Scientist: An arginine stands on a loop at this site, among aromatic and aliphatic side chains. The target is a periplasmic protein from Helicobacter, or possibly one domain of it.

Target: MKKALFFLCVIGLSLAQDSDINSHLSKNSAMLKNYYLAVKKQSANAQYVRFRDFFLIDTKSYYALSPQEKKSLASSLLVMIAIYKRSKPLYSDFGGVSMDGILAEDIDDRRAKTFHYRFDGRYYTDLQNLKKSHILYAYCSLPGFNRCVLLGIGEEW

Starting minibinder: SLEDAIRRFFRDFLKELVDQLGRLYEQPDGDLSPEEAQEEYQREAKALEKAVKARRDFFIELANQ

Computed backbone of the complex, before any changes:
Amino acid sequence: MKKALFFLCVIGLSLAQDSDINSHLSKNSAMLKNYYLAVKKQSANAQYVRFRDFFLIDTKSYYALSPQEKKSLASSLLVMIAIYKRSKPLYSDFGGVSMDGILAEDIDDRRAKTFHYRFDGRYYTDLQNLKKSHILYAYCSLPGFNRCVLLGIGEEW
Amino acid sequence: SLEDAIRRFFRDFLKELVDQLGRLYEQPDGDLSPEEAQEEYQREAKALEKAVKARRDFFIELANQ
Repeated sequence: MKKALFFLCVIGLSLAQDSDINSHLSKNSAMLKNYYLAVKKQSANAQYVRFRDFFLIDTKSYYALSPQEKKSLASSLLVMIAIYKRSKPLYSDFGGVSMDGILAEDIDDRRAKTFHYRFDGRYYTDLQNLKKSHILYAYCSLPGFNRCVLLGIGEEW
Repeated sequence: SLEDAIRRFFRDFLKELVDQLGRLYEQPDGDLSPEEAQEEYQREAKALEKAVKARRDFFIELANQ
């Protein structure tokens, strides 16, 4: 029952009319939230979750990695993260669009590290129009998040 | 079937992610030659595919309980 209800929500979002980039990004939001939380639960007592290499979901886990672990990951990994946009400016960068943000787990930490996240340039308007309540879900490269695949945009939890 | 719906959803999801990744690697970076960028794209796309398929299989396993 619970599994069927969860998946029907995901399927229902997939059947939504896709008329623009923002609509496309929002239709996956329930699946992305639940997928992200399931991954985070699996990694709750571990520095990372192994599926080939590494799956980092918060700042604490990332900064707990040794220098050797960070170097071994720099050439091979996209890490699923949830991002909260911290400031308004967007930057154009080699056909991409970049923004300053924090990991969503750090939203209540005023000293949270800000990272510079780069996305495909076609999402400029969606990123410019983010509301204060929005969370971005992305797979981002390590170590600097300088290549991010934007998965979706959803409401904060 | 529920399993078929899960497989279709993750197939389409993976296609979108790989497409975005490809566009990111087509952009100039300054640090990579075109050949290096293509090699890195292929490695990252394969890693992404494996990660997404592992999560697809997780949900299929959950659905079959």

Colleague: That arginine is the target's R147. Every structure and outcome we discuss is a computed prediction, with no lab measurement behind it.

Scientist: With E16Y in the binder's first helix, is binding tightened or loosened? The starting design has no reliable pose, so E16 has no known partner.

Colleague: Loosened, by the look of the prediction. The variant has no reliable pose either, so contacts cannot explain it. The starting design remains the parent sequence, on which the next swap is made.

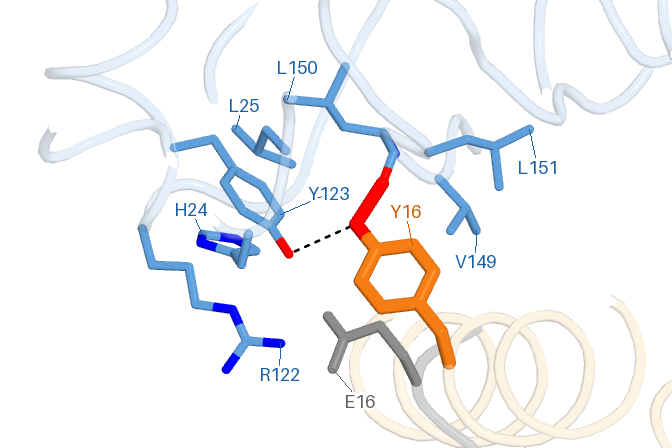
E16Y near target H24, R122 and Y123, with the old side chain gray, the new one orange and target residues blue. Here and below, any dashes link polar atoms that lie close in one sampled model; the text follows the consensus of the predictions, so the two can differ.

Scientist: L2, at the start of that helix, also has no assignable contacts. Which way does L2V move binding?

Colleague: Neither way, as modelled. Shortening the side chain still leaves the pose uncertain, and L2 stays.

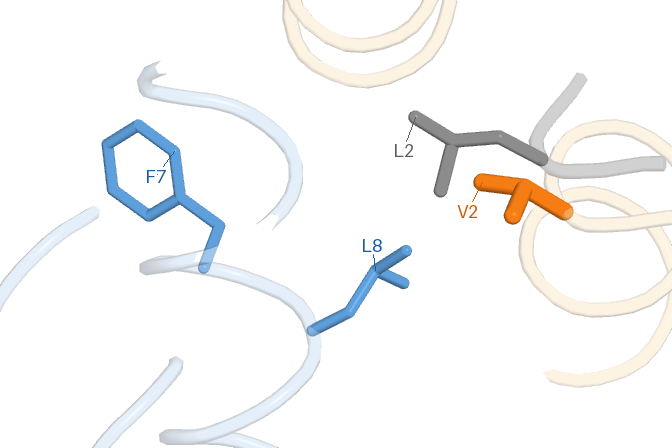
L2V with target F7 and L8.

Scientist: E40K + K53R changes two second-helix residues, again without known partners. Does this variant hold the target more tightly?

Colleague: Yes, far more tightly in the prediction, and it becomes the parent sequence. A credible pose appears, but the swapped residues don't explain it: K40 lies near target R147, a like charge, and R53 has no stable contact. Neither swap can be credited alone.

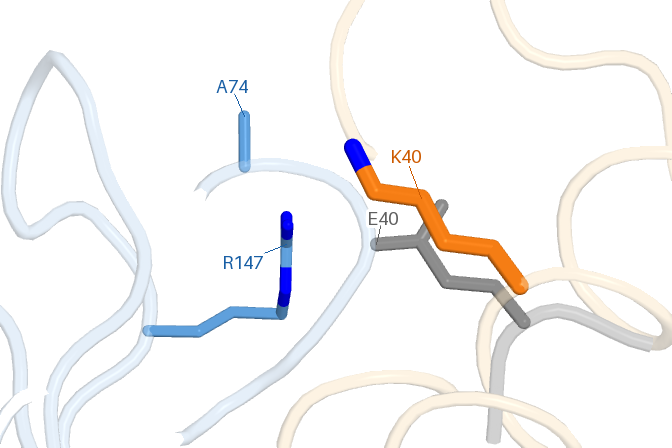
E40K with target A74 and R147.

Scientist: In the binder's connecting loop, D29 forms a salt bridge with target R147. What is the expected effect of D29Q?

Colleague: It is expected to diminish binding greatly, so D29 stays. Q29 only grazes R147. Binder Q27 gains hydrogen bonds to target R118 and the G95 backbone, but these apparently cannot replace the charge pair.

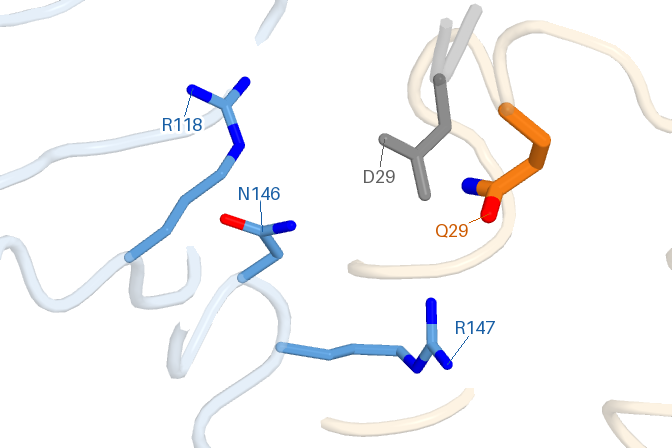
D29Q with target R118, N146 and R147.

Scientist: K50, in the second helix, makes no lasting contact. Does K50R tighten or loosen binding?

Colleague: The prediction has it tightened, and R50 joins the parent sequence. The arginine merely brushes target S76, which is too little to explain the gain.

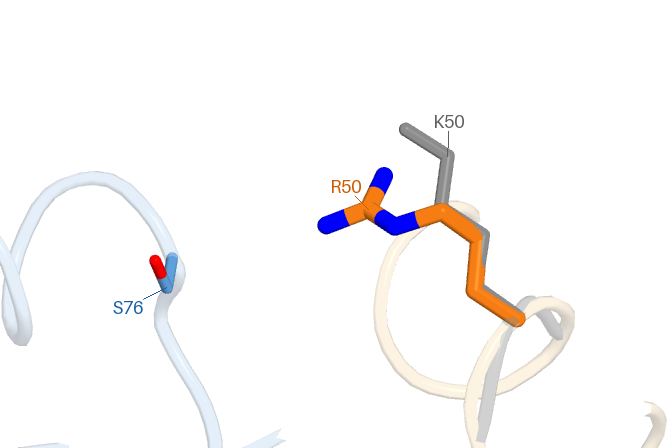
K50R with target S76, the old binder laid onto the new pose.

Scientist: Further along that helix, R55 rests against target Y35 and hydrogen-bonds to Y139. In which direction does R55F take binding?

Colleague: Upward: predicted binding improves, and F55 is carried forward. It packs against target M31, L32 and Y35, with a backbone hydrogen bond to Y35. Elsewhere, binder F9 meets target N28, while binder L21 packs against R147 and Y25 hydrogen-bonds to it. A ring probably suits this greasy patch better than a charged group does.

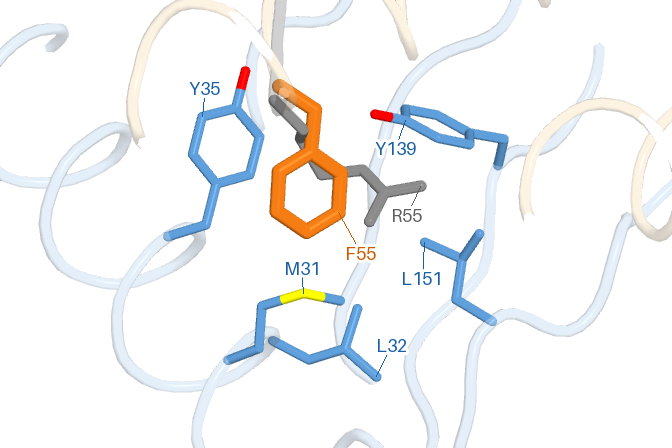
R55F with target M31, L32, Y35 and Y139.

Scientist: The binder's terminal Q65 has a backbone hydrogen bond with target K3. Does Q65Y give a firmer hold?

Colleague: Seemingly not; the modelled grip stays similar, and Q65 remains. Y65 has no persistent contact, which suggests that the bond at this tip contributes little.

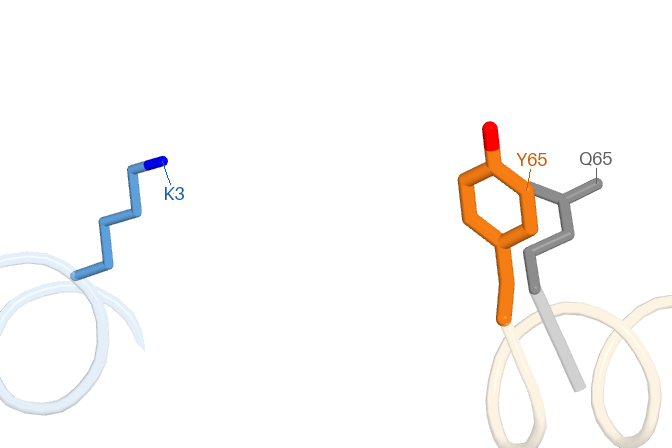
Q65Y with target K3.

Scientist: What should we expect from F55D, replacing the ring that lies on target M31, L32 and Y35?

Colleague: Much weaker predicted binding, so F55 stays. D55 touches and hydrogen-bonds to Y35 but gives up M31 and L32. Binder F10 also loses M31, and L21 and Y25 lose their links to R147. Both arginine and aspartate make hydrogen bonds here yet trail phenylalanine, so nonpolar coverage is probably what counts.

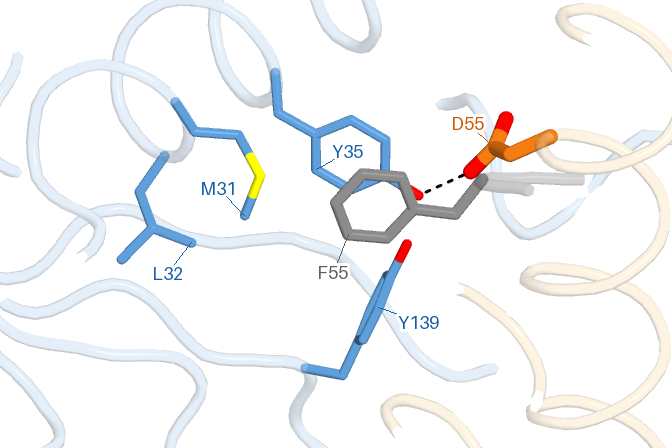
F55D with target M31, L32, Y35 and Y139.

Scientist: Binder L24, in the first helix, lies against target R118, F119, D120 and R147, while A63, in the second, skims K3. Is binding tightened or loosened by L24W + A63T?

Colleague: Greatly loosened in the prediction, and both swaps are dropped. W24 keeps those neighbors, adds G96 and hydrogen-bonds to the C148 backbone, while T63 has no stable partner. However, binder L21 and E44 lose their packing on R147, and A47 leaves target L77. The bulky ring may wedge the binder out of position, though T63 could share the blame.

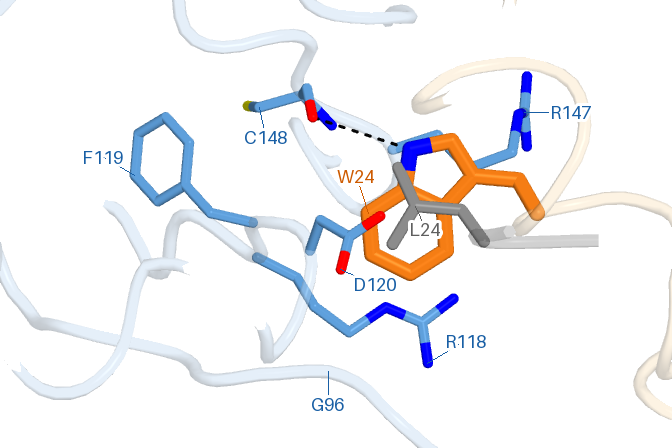
L24W with target G96, R118, F119, D120, R147 and C148.

Scientist: First-helix F13 packs against target L151, and loop residue Q27 against F94. Which way does F13Q + Q27T send binding?

Colleague: Sharply downward, as computed, so the parent sequence stands. Q13 leaves L151 and hydrogen-bonds to target H24, which binder E16 now touches too. T27 contacts F94 and G95 and hydrogen-bonds to R118. Binder L24 reaches C148, but L21 and E44 stop packing on R147. The new polar contacts may be a poor trade for the lost packing, although the two swaps cannot be separated.

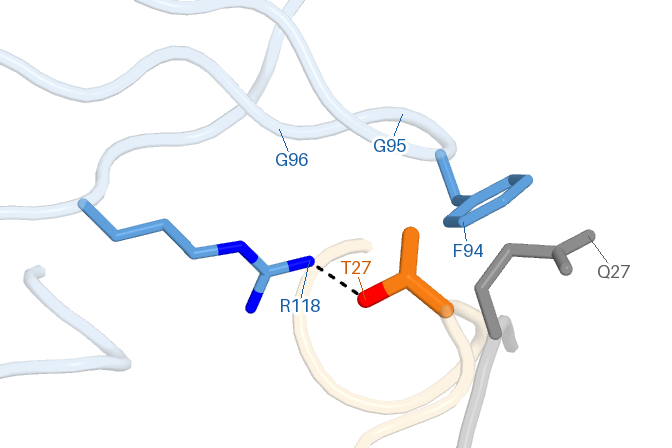
Q27T with target F94, G95, G96 and R118.

Scientist: L48, in the second helix, nestles against target L78 and Y139. Does the L48N variant hold on more tightly?

Colleague: No, its predicted grip loosens drastically and no reliable pose remains. Asparagine is close to leucine in size, so the likely problem is a polar amide in a hydrophobic spot. L48 stays.

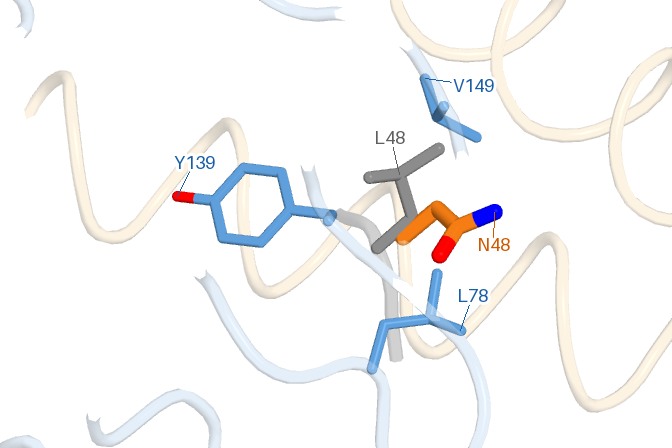
L48N with target L78, Y139 and V149, the variant laid onto the earlier design's pose.

Scientist: On the same helix, E44 packs against target R147 and forms a salt bridge with it, while R50 grazes D53 and S76. What is expected of E44V + R50Y?

Colleague: It is expected to diminish binding severely, and neither swap is kept. The pose shifts: V44 just reaches target L78, and Y50 packs and hydrogen-bonds with target R52. Binder L21 and Y25 lose their links to R147, and L24 loses R118. The missing salt bridge is a plausible cause, but Y50 may also draw the binder aside.

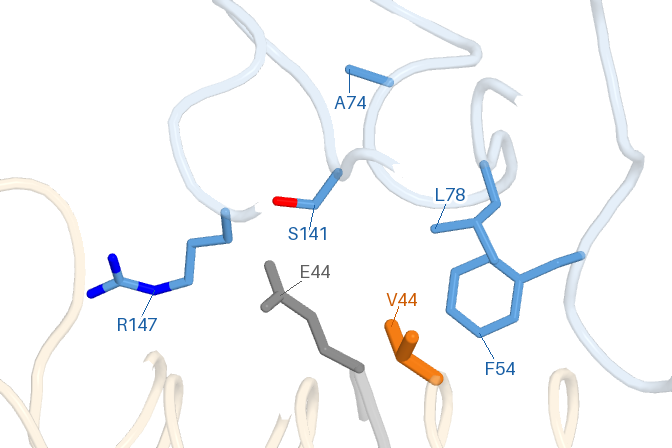
E44V with target F54, A74, L78, S141 and R147.

Scientist: In the first helix, F10 covers target M31 and F13 covers L151. With F10L + F13M, is binding tightened or loosened?

Colleague: Loosened, by the look of the model, so both phenylalanines stay. L10 has no lasting contact and M13 hardly reaches L151. Binder E44 also loses its packing on R147, and A47 on L77. Both replacements are hydrophobic, which suggests that size and shape matter at one or both positions.

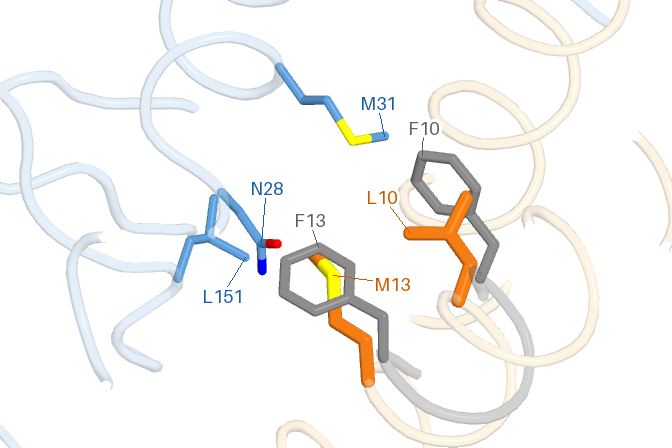
F10L + F13M with target N28, M31 and L151.

Scientist: Take L24R alone, where the leucine touches target R118, F119, D120 and R147. What is the direction of any change?

Colleague: Steeply downward in the prediction, with no trustworthy pose, so L24 remains. Despite the nearby D120, a long cation is probably unwelcome between two target arginines. Together with the tryptophan variant, this hints at a space suited to a compact nonpolar residue.

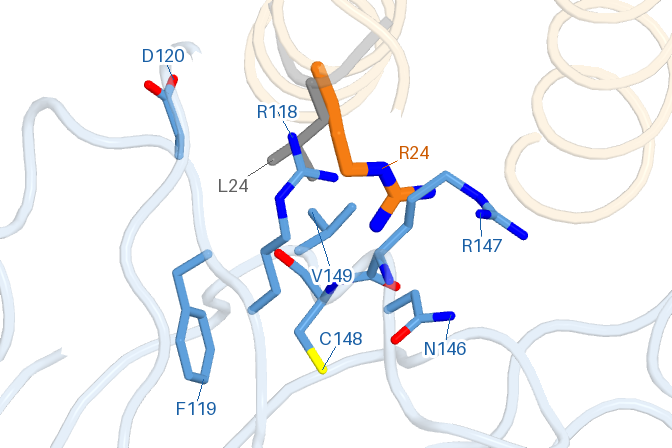
L24R with target R118, F119, D120 and R147, the variant laid onto the earlier design's pose.

Scientist: Binder F10 sits on target M31. Q20, in the same helix, packs against Y123, V149 and L150, hydrogen-bonding to Y123 and the L150 backbone. Does F10W + Q20L hold more tightly?

Colleague: No, the computed grip is far looser and the pose becomes uncertain, so neither is adopted. Leucine's side chain cannot make glutamine's hydrogen bonds, and tryptophan may crowd M31. Either could be responsible.

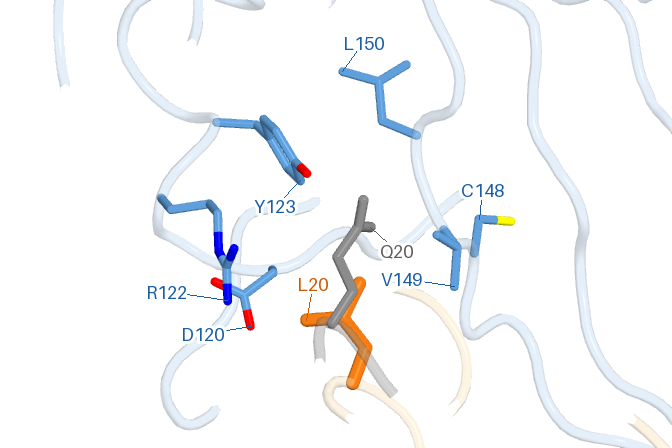
Q20L with target D120, R122, Y123, V149 and L150.

Scientist: Late in the second helix, F58 contacts target Y35 and A38, and F59 contacts F7, M31 and Y35. What effect is expected from F58A + F59N?

Colleague: A large predicted loss of binding, leaving the parent sequence unchanged. Neither small residue keeps a stable contact, and the distant L21, Y25 and E44 each lose an interaction with target R147. The two rings, taken together, probably help seat the whole binder.

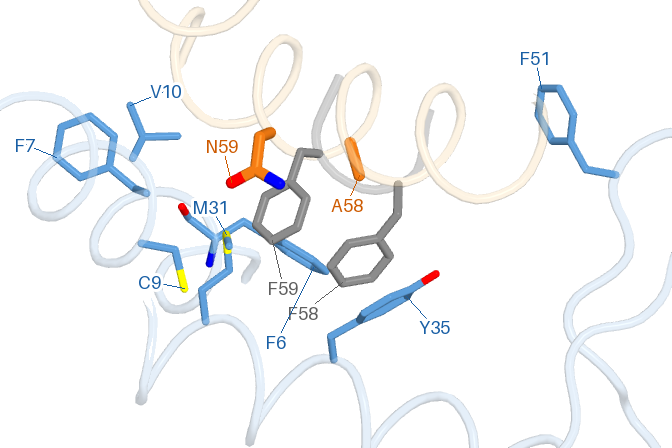
F58A + F59N with target F7, M31 and Y35.

Scientist: And Q20Y, replacing the glutamine that hydrogen-bonds to target Y123 and the L150 backbone: tightened or loosened?

Colleague: Greatly loosened, as modelled, with no dependable pose, so Q20 stays. Tyrosine can hydrogen-bond, but its large, rigid ring probably cannot put a donor and acceptor where the amide does. That reading also fits the leucine variant, which lacks the amide too.

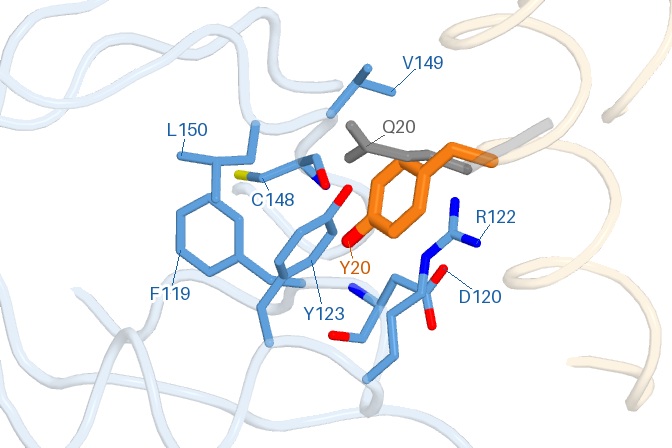
Q20Y with target Y123, V149 and L150, the variant laid onto the earlier design's pose.

Scientist: Which design is best overall?

Colleague: The one carrying E40K + K50R + K53R + R55F. It has a confident modelled interface and is predicted to bind far better than the start.

Final minibinder: SLEDAIRRFFRDFLKELVDQLGRLYEQPDGDLSPEEAQEKYQREAKALERAVRAFRDFFIELANQ

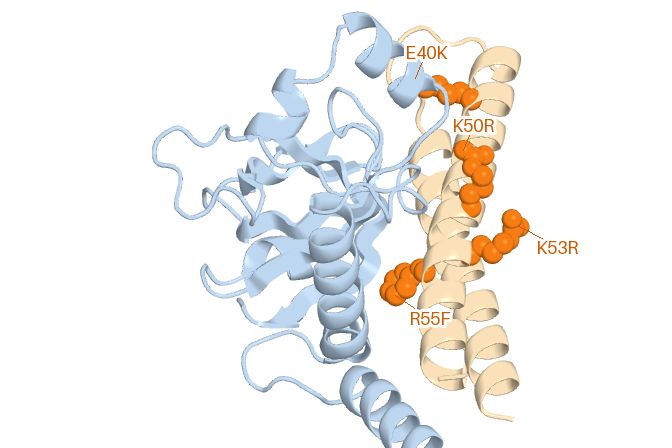
The final complex, with the target pale blue, the binder pale orange and side chains that differ from the start as orange spheres.

Scientist: So what does this target want from a binder?

Colleague: The predictions favor broad hydrophobic packing with a few well-placed polar groups. They favor phenylalanine at binder 55, over target M31, L32 and Y35, and leucine at 48, against L78 and Y139. Phenylalanines at 10, 13, 58 and 59 extend that surface, though the evidence for them comes from paired swaps.

Among polar contacts, they favor glutamine at binder 20, for target Y123 and the L150 backbone. Target R147 is met by binder L21, L24, Y25 and acidic E44, and many weaker variants lose part of that cluster. D29 is also favored over glutamine, although its salt bridge is not seen in the final model. K40 and R53 as a pair, and R50, are favored for reasons the contacts leave unclear.

The predictions argue against polar or charged residues at 48 and 55, large or positive ones at 24, replacing the amide at 20, and shrinking the aromatic pairs. Extra hydrogen bonds are no guide by themselves, since several variants gain them and are still predicted to bind far more weakly.